An isoleucine on an exposed helix lies at the center of this site on the acetolactate synthase small subunit of flowering plants (Mesangiospermae). Other nonpolar side chains surround it, and charged ones form the rim. The binder is a 93-residue helical miniprotein. All structures and outcomes here are computed, and none comes from a binding measurement.

Target sequence: MINRIAGVFARRGYNIESLAVGLNKDKALFTIVVSGTDRVLNQVIEQLNKLVNVLSVEDLSKEPQVERELMLIKLNVEPDQRPEVMVLVDIFRAKVVDISEKTLTMEVAGDPGKIAAVQRNLWKFGIKEICRTGKIALRRERIGATAVSGDFLLLLTQT

Starting binder: DRYLRRAARLVRFLDDFLDDLRDMFDEFDDDDDDYSLLEWLARITRHARRIYRDARRTGSNSRRKRRIIRIAERILRRADRLARRVRRRLRRA

Predicted complex (target, then binder):
């Protein structure tokens, strides 16, 4: 299934900025962040709807969303820098998941603004490794919620 | 005195971090981001109050102690001012 989805984007030259997928029994939900024109996006949506195992395609580009991403980030942090890093861990509500003599690894979960803020503010310590899942999202149902910018799709498939 | 050197580093670090948060406030355009800013500002405030309190408990009346207290007070004022700006923006949304 993923090969067929990727093929639709590749044939159009459309840029996938991130793709996240999770399985729940016999269904998969893809969150695909893309960039391009509205015309090309509509063509991609049309083609995705033609795939036999695709149950629905939702364009949430101008809809309010609940969005989250998980990041693991490993810093080059020696013991004398740990106090500053631990203050940021508390401020951002991150979790330290590994410590060594010269490294500290934390887990951060949050919306895109939080993930960007953490990464931006940890740059000064020296990032040894970073691993991000890409965002996942659901439509926000709260009345009056502000739509986020950016093009993204929710794709529900039958496995 | 090792404690005072560490506290001095932390208050300067927090004061610099507030510059970054102010820049992020100018960049953010979503309610979730503004709620995050309020939480982060509240946590900065708690850290600054702890450093202020601990520095005052030190028996020394050194120049370093006085500087730590002054910077911690500045952090508290700056954090409060930015939090008020964030709350105003949330009310207008």
């Amino acid at each position: 299934m993923i090969n067929r989805i990727a093929g639709v984007f590749a044939r159009r030259g459309y840029n996938i900025e991130s793709l996240a997928v999770g399985l729940n029994k016999d269904k998969a939900l893809f969150t695909i962040v893309v960039s391009g024109t509205d015309r090309v996006l509509n063509q991609v949506i049309e083609q995705l709807n033609k795939l036999v195992n695709v149950l629905s395609v939702e364009d949430l580009s101008k809809e309010p969303q609940v969005e989250r991403e998980l990041m693991l980030i490993k810093l080059n942090v020696e013991p004398d820098q740990r106090p500053e890093v631990m203050v940021l861990v508390d401020i951002f509500r991150a979790k330290v998941v590994d410590i060594s003599e010269k490294t500290l690894t934390m887990e951060v979960a949050g919306d895109p603004g939080k993930i960007a803020a953490v990464q931006r503010n940890l740059w000064k310590f020296g990032i040894k490794e970073i691993c991000r899942t890409g965002k996942i999202a659901l439509r926000r149902e709260r009345i009056g919620a502000t739509a986020v910018s950016g093009d993204f799709l929710l794709l529900l498939t039958q496995t | 005195d090792r404690y005072l050197r560490r506290a001095a580093r932390l208050v300067r670090f927090l004061d610099d971090f507030l510059d970054d948060l102010r820049d992020m406030f100018d960049e953010f355009d979503d309610d979730d981001d503004d709620y995050s800013l309020l939480e982060w500002l509240a946590r900065i405030t708690r850290h600054a109050r702890r450093i202020y309190r601990d520095a005052r408990r030190t028996g020394s009346n050194s120049r370093r102690k006085r500087r730590i207290i002054r910077i911690a007070e500045r952090i508290l004022r700056r954090a409060d001012r930015l939090a008020r700006r964030v709350r105003r923006r949330l009310r207008r949304a």

Residues belong to the binder unless assigned to the target. Each variant is compared with its parent, the best design up to that point.

## Variant 1

Of the starting design and p.Phe17Tyr/p.Asp31Asn, the better predicted binder is the starting design, by far. Phe17, on the first helix, rests against target Leu88, Ile91, Phe92 and Asn121, while Asp31 pairs with target Arg142. Burying a hydroxyl and removing a charge could each be costly, but the variant cannot be placed reliably enough to tell.

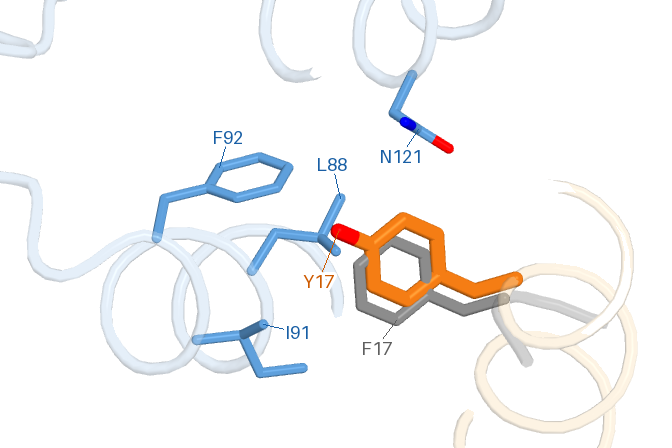
The p.Phe17Tyr substitution beside target Leu88, Ile91, Phe92 and Asn121, with the old side chain gray, the new orange and the target's residues blue. These views use one predicted model apiece and draw its polar contacts as dashes; some don't hold up in repeat predictions, and the text doesn't count them.

## Variant 2

The modelled interaction of p.Arg6Lys/p.Leu10Lys is much weaker than the parent's. Leu10, on the first helix, lies against target Pro83 and Glu84, whereas Lys10 only grazes target Val87. Position 6 has little contact to lose, so the charge replacing nonpolar packing at position 10 is the likelier cause.

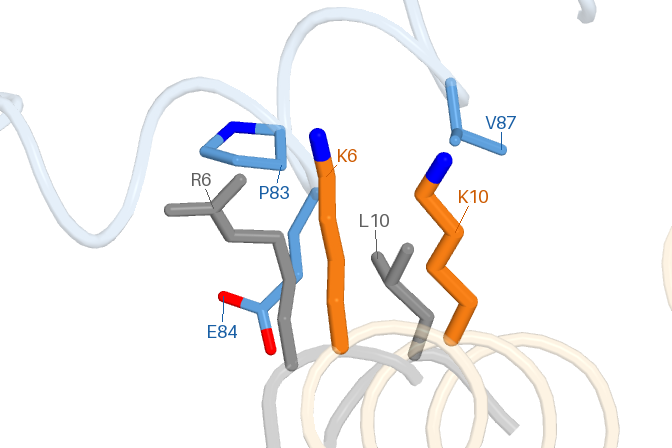
The p.Arg6Lys/p.Leu10Lys substitutions near target Pro83, Glu84 and Val87.

## Variant 3

Taken as a pair, p.Phe28Tyr/p.Asp33Thr is predicted to disfavor binding strongly. The loop residue Phe28 covers target Gly113, but Tyr28 finds no lasting partner, perhaps because its hydroxyl fits poorly there. Thr33 removes a charge near target Asp111, yet any relief is outweighed.

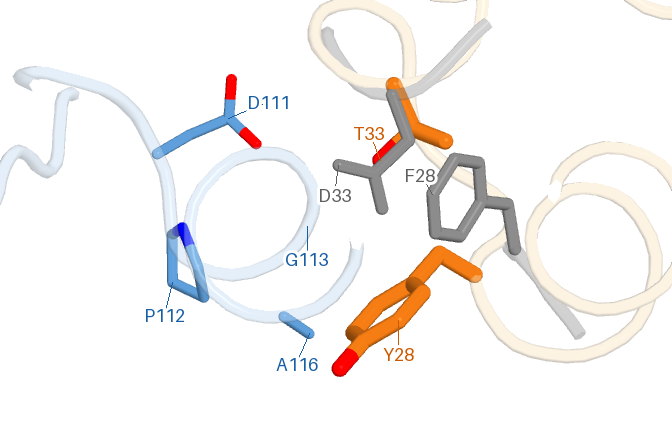
The p.Phe28Tyr/p.Asp33Thr substitutions near target Asp111, Pro112, Gly113 and Ala116.

## Variant 4

For p.Phe17Leu/p.Trp40Met, predicted affinity rises. Leu17 keeps target Ile91, Phe92 and Asn121, while Met40, on the second helix, retains only target Ile91 from the tryptophan's broad footprint. Asp20 gains a hydrogen bond to target Asn121. Smaller side chains may let the helices settle better, though neither substitution can be credited alone. Both are carried forward.

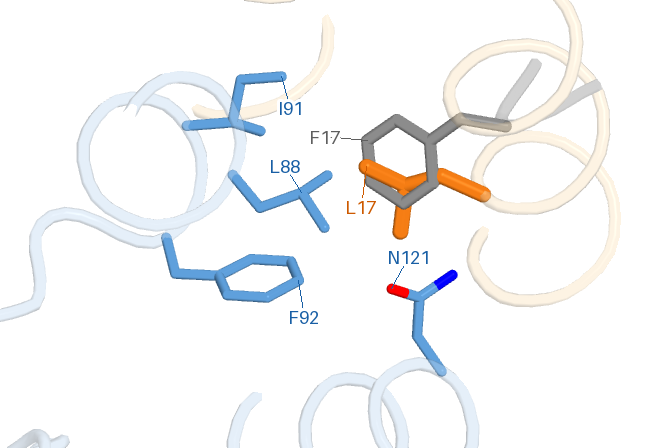
The p.Phe17Leu substitution beside target Leu88, Ile91, Phe92 and Asn121.

## Variant 5

Between p.Asp23Asn/p.Glu39Lys/p.Met40Leu and the new parent, the prediction greatly prefers the parent. Asn23 loses a marginal contact, and Lys39 brings a like charge to target Arg93. Leu40 adds target Phe92, but Met24, on the first helix, leaves target Lys114 and Ala117. Branching at position 40 may disturb the neighboring fit.

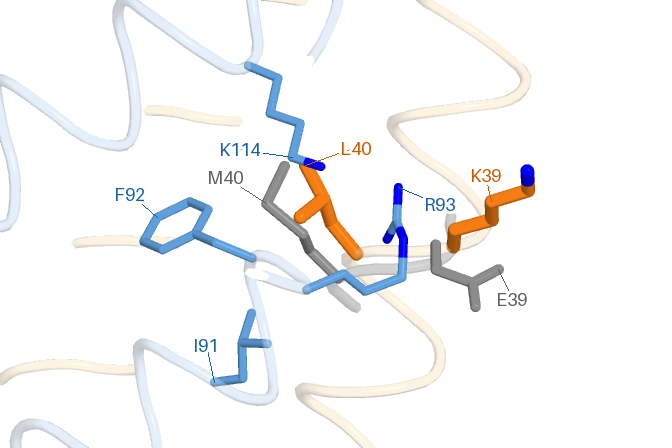
The p.Glu39Lys/p.Met40Leu substitutions near target Ile91, Phe92, Arg93 and Lys114.

## Variant 6

The computed interaction of p.Leu17His/p.Asp20Met/p.Asp30Phe loses much of the parent's strength. His17 forms a hydrogen bond to target Asn121 as Met20 gives one up, and Phe30 reaches target Gly113. A polar ring beside target Phe92 probably replaces leucine poorly, and Glu27 also loses its salt bridge to target Arg120.

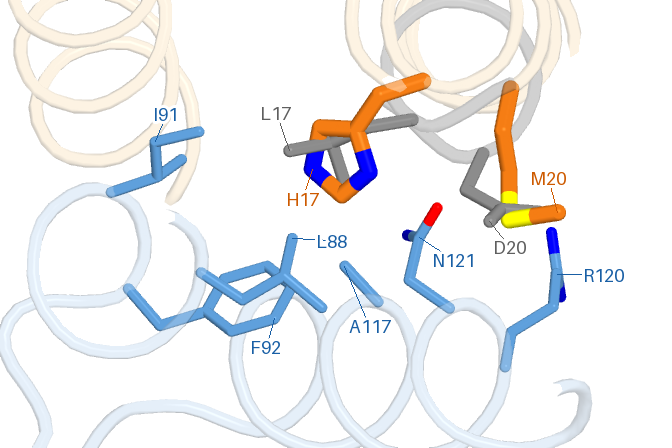
The p.Leu17His/p.Asp20Met substitutions among target Ile91, Phe92, Arg120 and Asn121.

## Variant 7

Taken as a set, p.Asp30Met/p.Glu39Asp/p.Ile44Val appears in the model to disfavor binding heavily. Met30 meets target Arg140, and Asp39 pairs with target Arg93. Val44 still touches target Ile91 but, being shorter, may cover it less well. Contacts made by Asp20, Met24 and Glu27 are also lost.

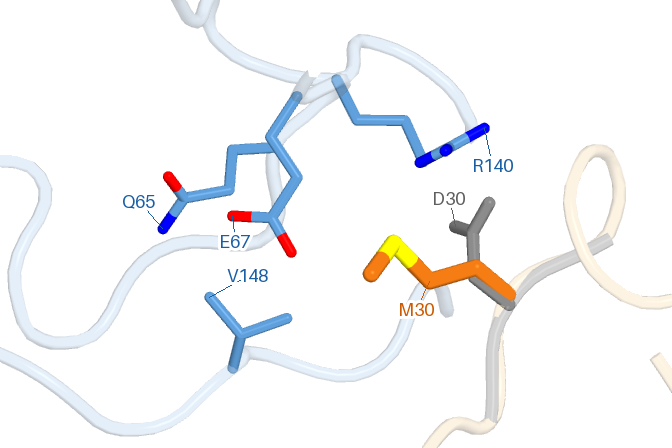
The p.Asp30Met substitution near target Gln65, Glu67, Arg140 and Val148, with the old binder overlaid on the new pose.

## Variant 8

For p.Phe28Tyr/p.Asp30Arg, expected affinity falls. In this parent Phe28 spans target Pro112, Gly113 and Ala116, whereas Tyr28 keeps only the glycine. Arg30 makes no stable contact. This small nonpolar patch seems to prefer a ring without a hydroxyl.

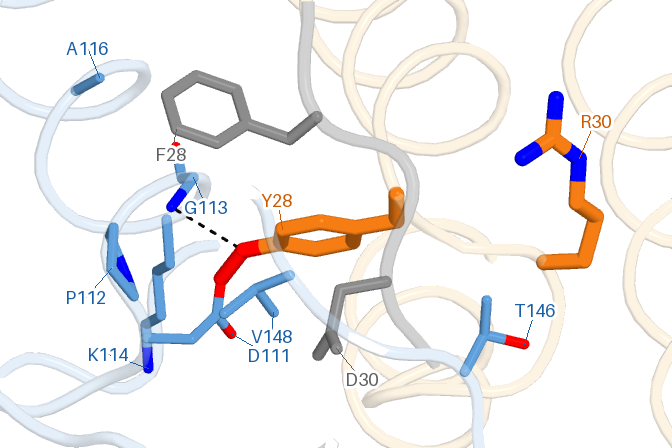
The p.Phe28Tyr/p.Asp30Arg substitutions near target Pro112, Gly113, Ala116, Thr146 and Val148.

## Variant 9

Of p.Asp20Tyr/p.Glu27Ser/p.Glu39Gln and the parent, the better modelled binder is the parent. Tyr20 lies on target Ala117 and Arg120 but abandons target Asn121, and Ser27 cannot keep the salt bridge to target Arg120. A new hydrogen bond from Gln39 to target Arg93 apparently fails to repay these polar losses.

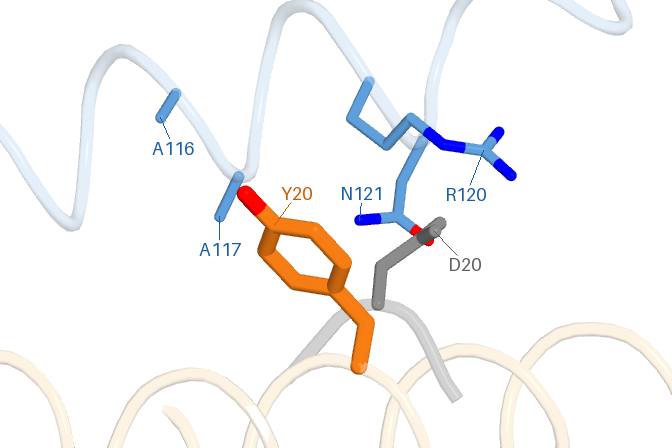
The p.Asp20Tyr substitution beside target Ala116, Ala117, Arg120 and Asn121.

## Variant 10

The interaction made by p.Arg9Lys/p.Asp23Glu/p.Asp30His is predicted to lose strength. Lys9 touches target Glu84 without arginine's salt bridge, and Glu23 has no steady partner. His30 bonds to the backbone of target Thr146, a peripheral gain that may not offset the lost bridge and reduced packing along the first helix.

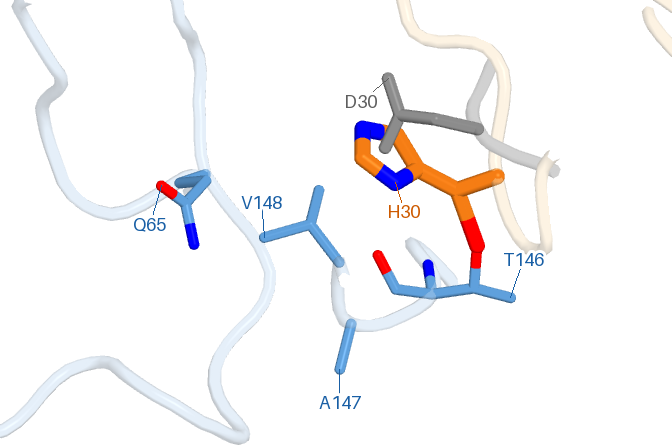
The p.Asp30His substitution near target Gln65, Thr146, Ala147 and Val148.

## Variant 11

In combination, p.Phe28Asn/p.Asp33Leu is computed to disfavor binding. The small, polar Asn28 leaves the patch that phenylalanine covers. Leu33 avoids repulsion from target Asp111 but forfeits a hydrogen bond to the backbone of target Gly113. Either loss could contribute.

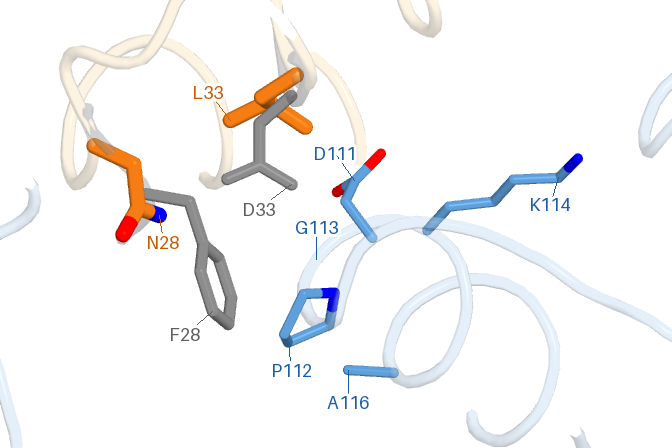
The p.Phe28Asn/p.Asp33Leu substitutions near target Asp111, Pro112, Gly113 and Ala116.

## Variant 12

For p.Leu10Ile/p.Glu39Lys/p.Ala93Gln, modelled affinity rises. Ile10 touches target Glu84 as well as target Val87, and nearby Phe13 gains target Leu88. Lys39 sits beside the like charge of target Arg93, and the terminal Gln93 only brushes target Arg142. Better packing of the first helix is a plausible cause, though no substitution is isolated. All three are carried forward.

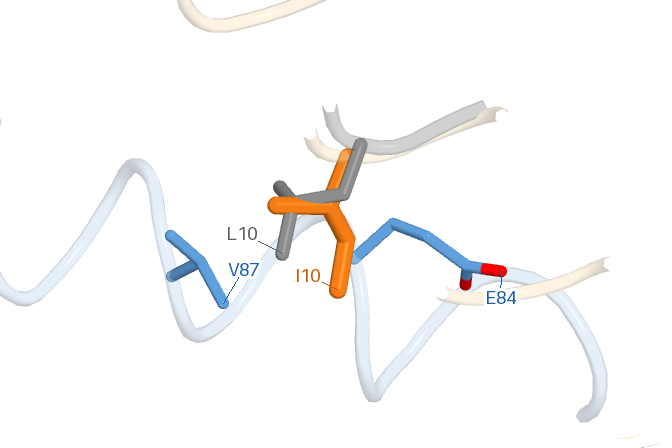
The p.Leu10Ile substitution beside target Glu84 and Val87.

## Variant 13

Between p.Arg9Phe/p.Phe13Ile and the new parent, the parent is expected to bind better. Phe9 reaches target Phe125 but sacrifices the salt bridge to target Glu84. Phe13 spans target Glu84, Leu88, Lys124 and Phe125, of which Ile13 keeps only the leucine, suggesting that the ring's breadth matters.

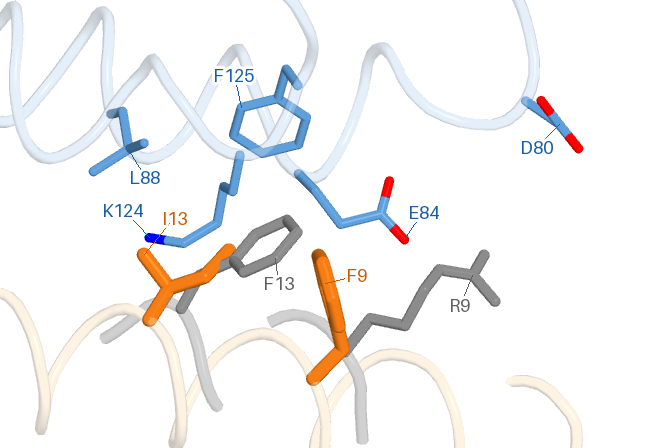
The p.Arg9Phe/p.Phe13Ile substitutions among target Glu84, Leu88, Lys124 and Phe125.

## Variant 14

The predicted interaction of p.Asp33Thr/p.Lys39Asp keeps roughly the parent's strength. Asp39 turns repulsion from target Arg93 into a salt bridge, while Thr33 sheds both an unfavorable charge pairing and the hydrogen bond to target Gly113. These effects may cancel or simply be small. The parent is retained.

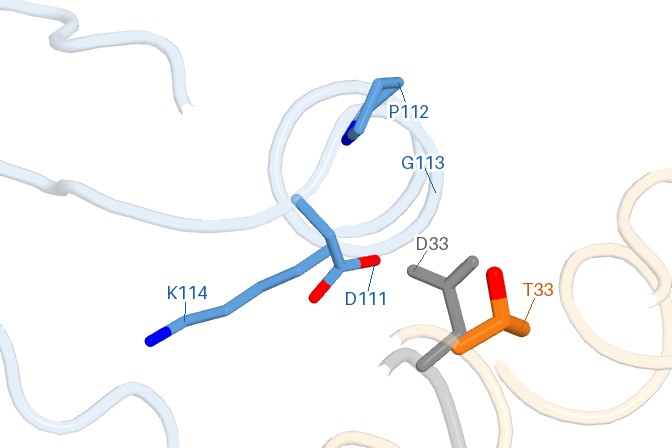
The p.Asp33Thr substitution near target Asp111, Pro112, Gly113 and Lys114.

## Variant 15

Taken as a pair, p.Leu14Met/p.Met40Phe sharply disfavors computed binding. Met14 reaches target Ile91, and Phe40 touches target Ile91, Phe92 and Lys114. However, Met24 loses target Lys114 and Ala117, and Asp20 no longer rests against target Asn121. Added bulk at the center may displace its neighbors.

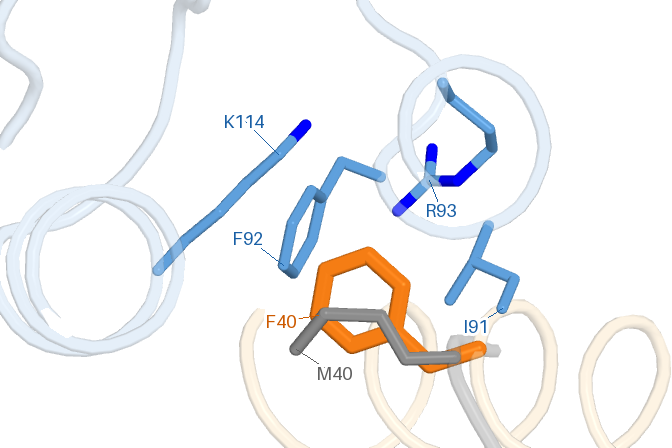
The p.Met40Phe substitution beside target Ile91, Phe92, Arg93 and Lys114.

## Variant 16

For p.Leu17Lys/p.Asp20Ser/p.Ile44Phe, predicted affinity falls steeply. Lys17 bonds to target Asn121 but leaves target Ile91 and Phe92 and approaches the like charge of target Lys124. Ser20 hardly reaches target Asn121, and Phe44 gains no new partner. Charge in a largely nonpolar seat probably contributes to the loss.

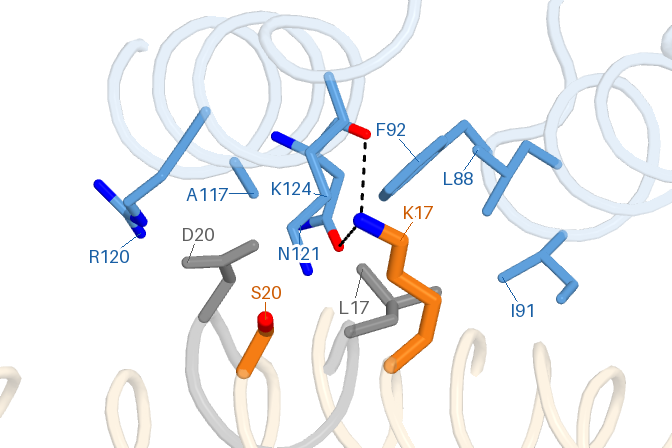
The p.Leu17Lys/p.Asp20Ser substitutions among target Ile91, Phe92, Asn121 and Lys124.

## Variant 17

Of p.Phe13Asp/p.Phe28Tyr/p.Asp29Leu and the parent, the better predicted binder is the parent. Asp13 pairs with target Lys124 but faces the like charge of target Glu84 and loses the ring's packing. Tyr28 leaves its nonpolar patch to bond with target Asp111, and Leu29 meets target Thr146. The new contacts seem a poor exchange for those of two phenylalanines.

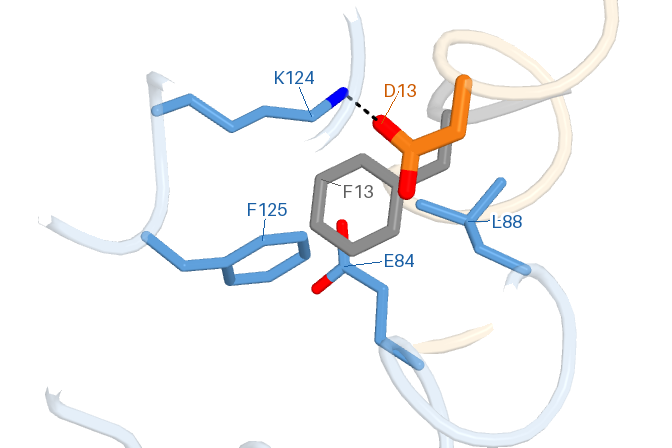
The p.Phe13Asp substitution among target Glu84, Leu88, Lys124 and Phe125.

## The resulting interface

The best design overall is variant 12, which carries p.Leu10Ile/p.Phe17Leu/p.Glu39Lys/p.Trp40Met/p.Ala93Gln. Its interface is modelled with confidence, and it is predicted to bind better than the starting design.

Final binder: DRYLRRAARIVRFLDDLLDDLRDMFDEFDDDDDDYSLLKMLARITRHARRIYRDARRTGSNSRRKRRIIRIAERILRRADRLARRVRRRLRRQ

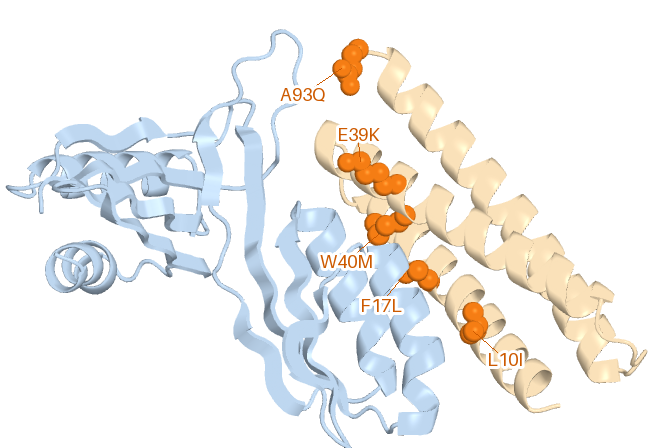
The final complex, with the target pale blue, the binder pale orange and side chains that differ from the start as orange spheres.

Since every variant combines substitutions, preferences at single positions remain inferences. The predictions favor medium-sized nonpolar side chains around target Val87, Ile91 and Phe92, supplied by the binder's Ile10, Leu17, Met40 and Ile44. They also favor a phenylalanine on each flank: Phe13 over target Leu88 and Phe125, and the binder's Phe28 over target Pro112, Gly113 and Ala116.

At the rim, the favored partners are Arg9 for target Glu84, Asp20 for target Asn121 and Glu27 for target Arg120, while position 39 accommodates either charge. Packing of Met24 against target Ala117 seems worth preserving, as many variants with weaker predicted binding lose it. The predictions discourage polar groups at positions 10, 13, 17 and 28, aromatic bulk at position 40, and new contacts won at the expense of the first helix's fit.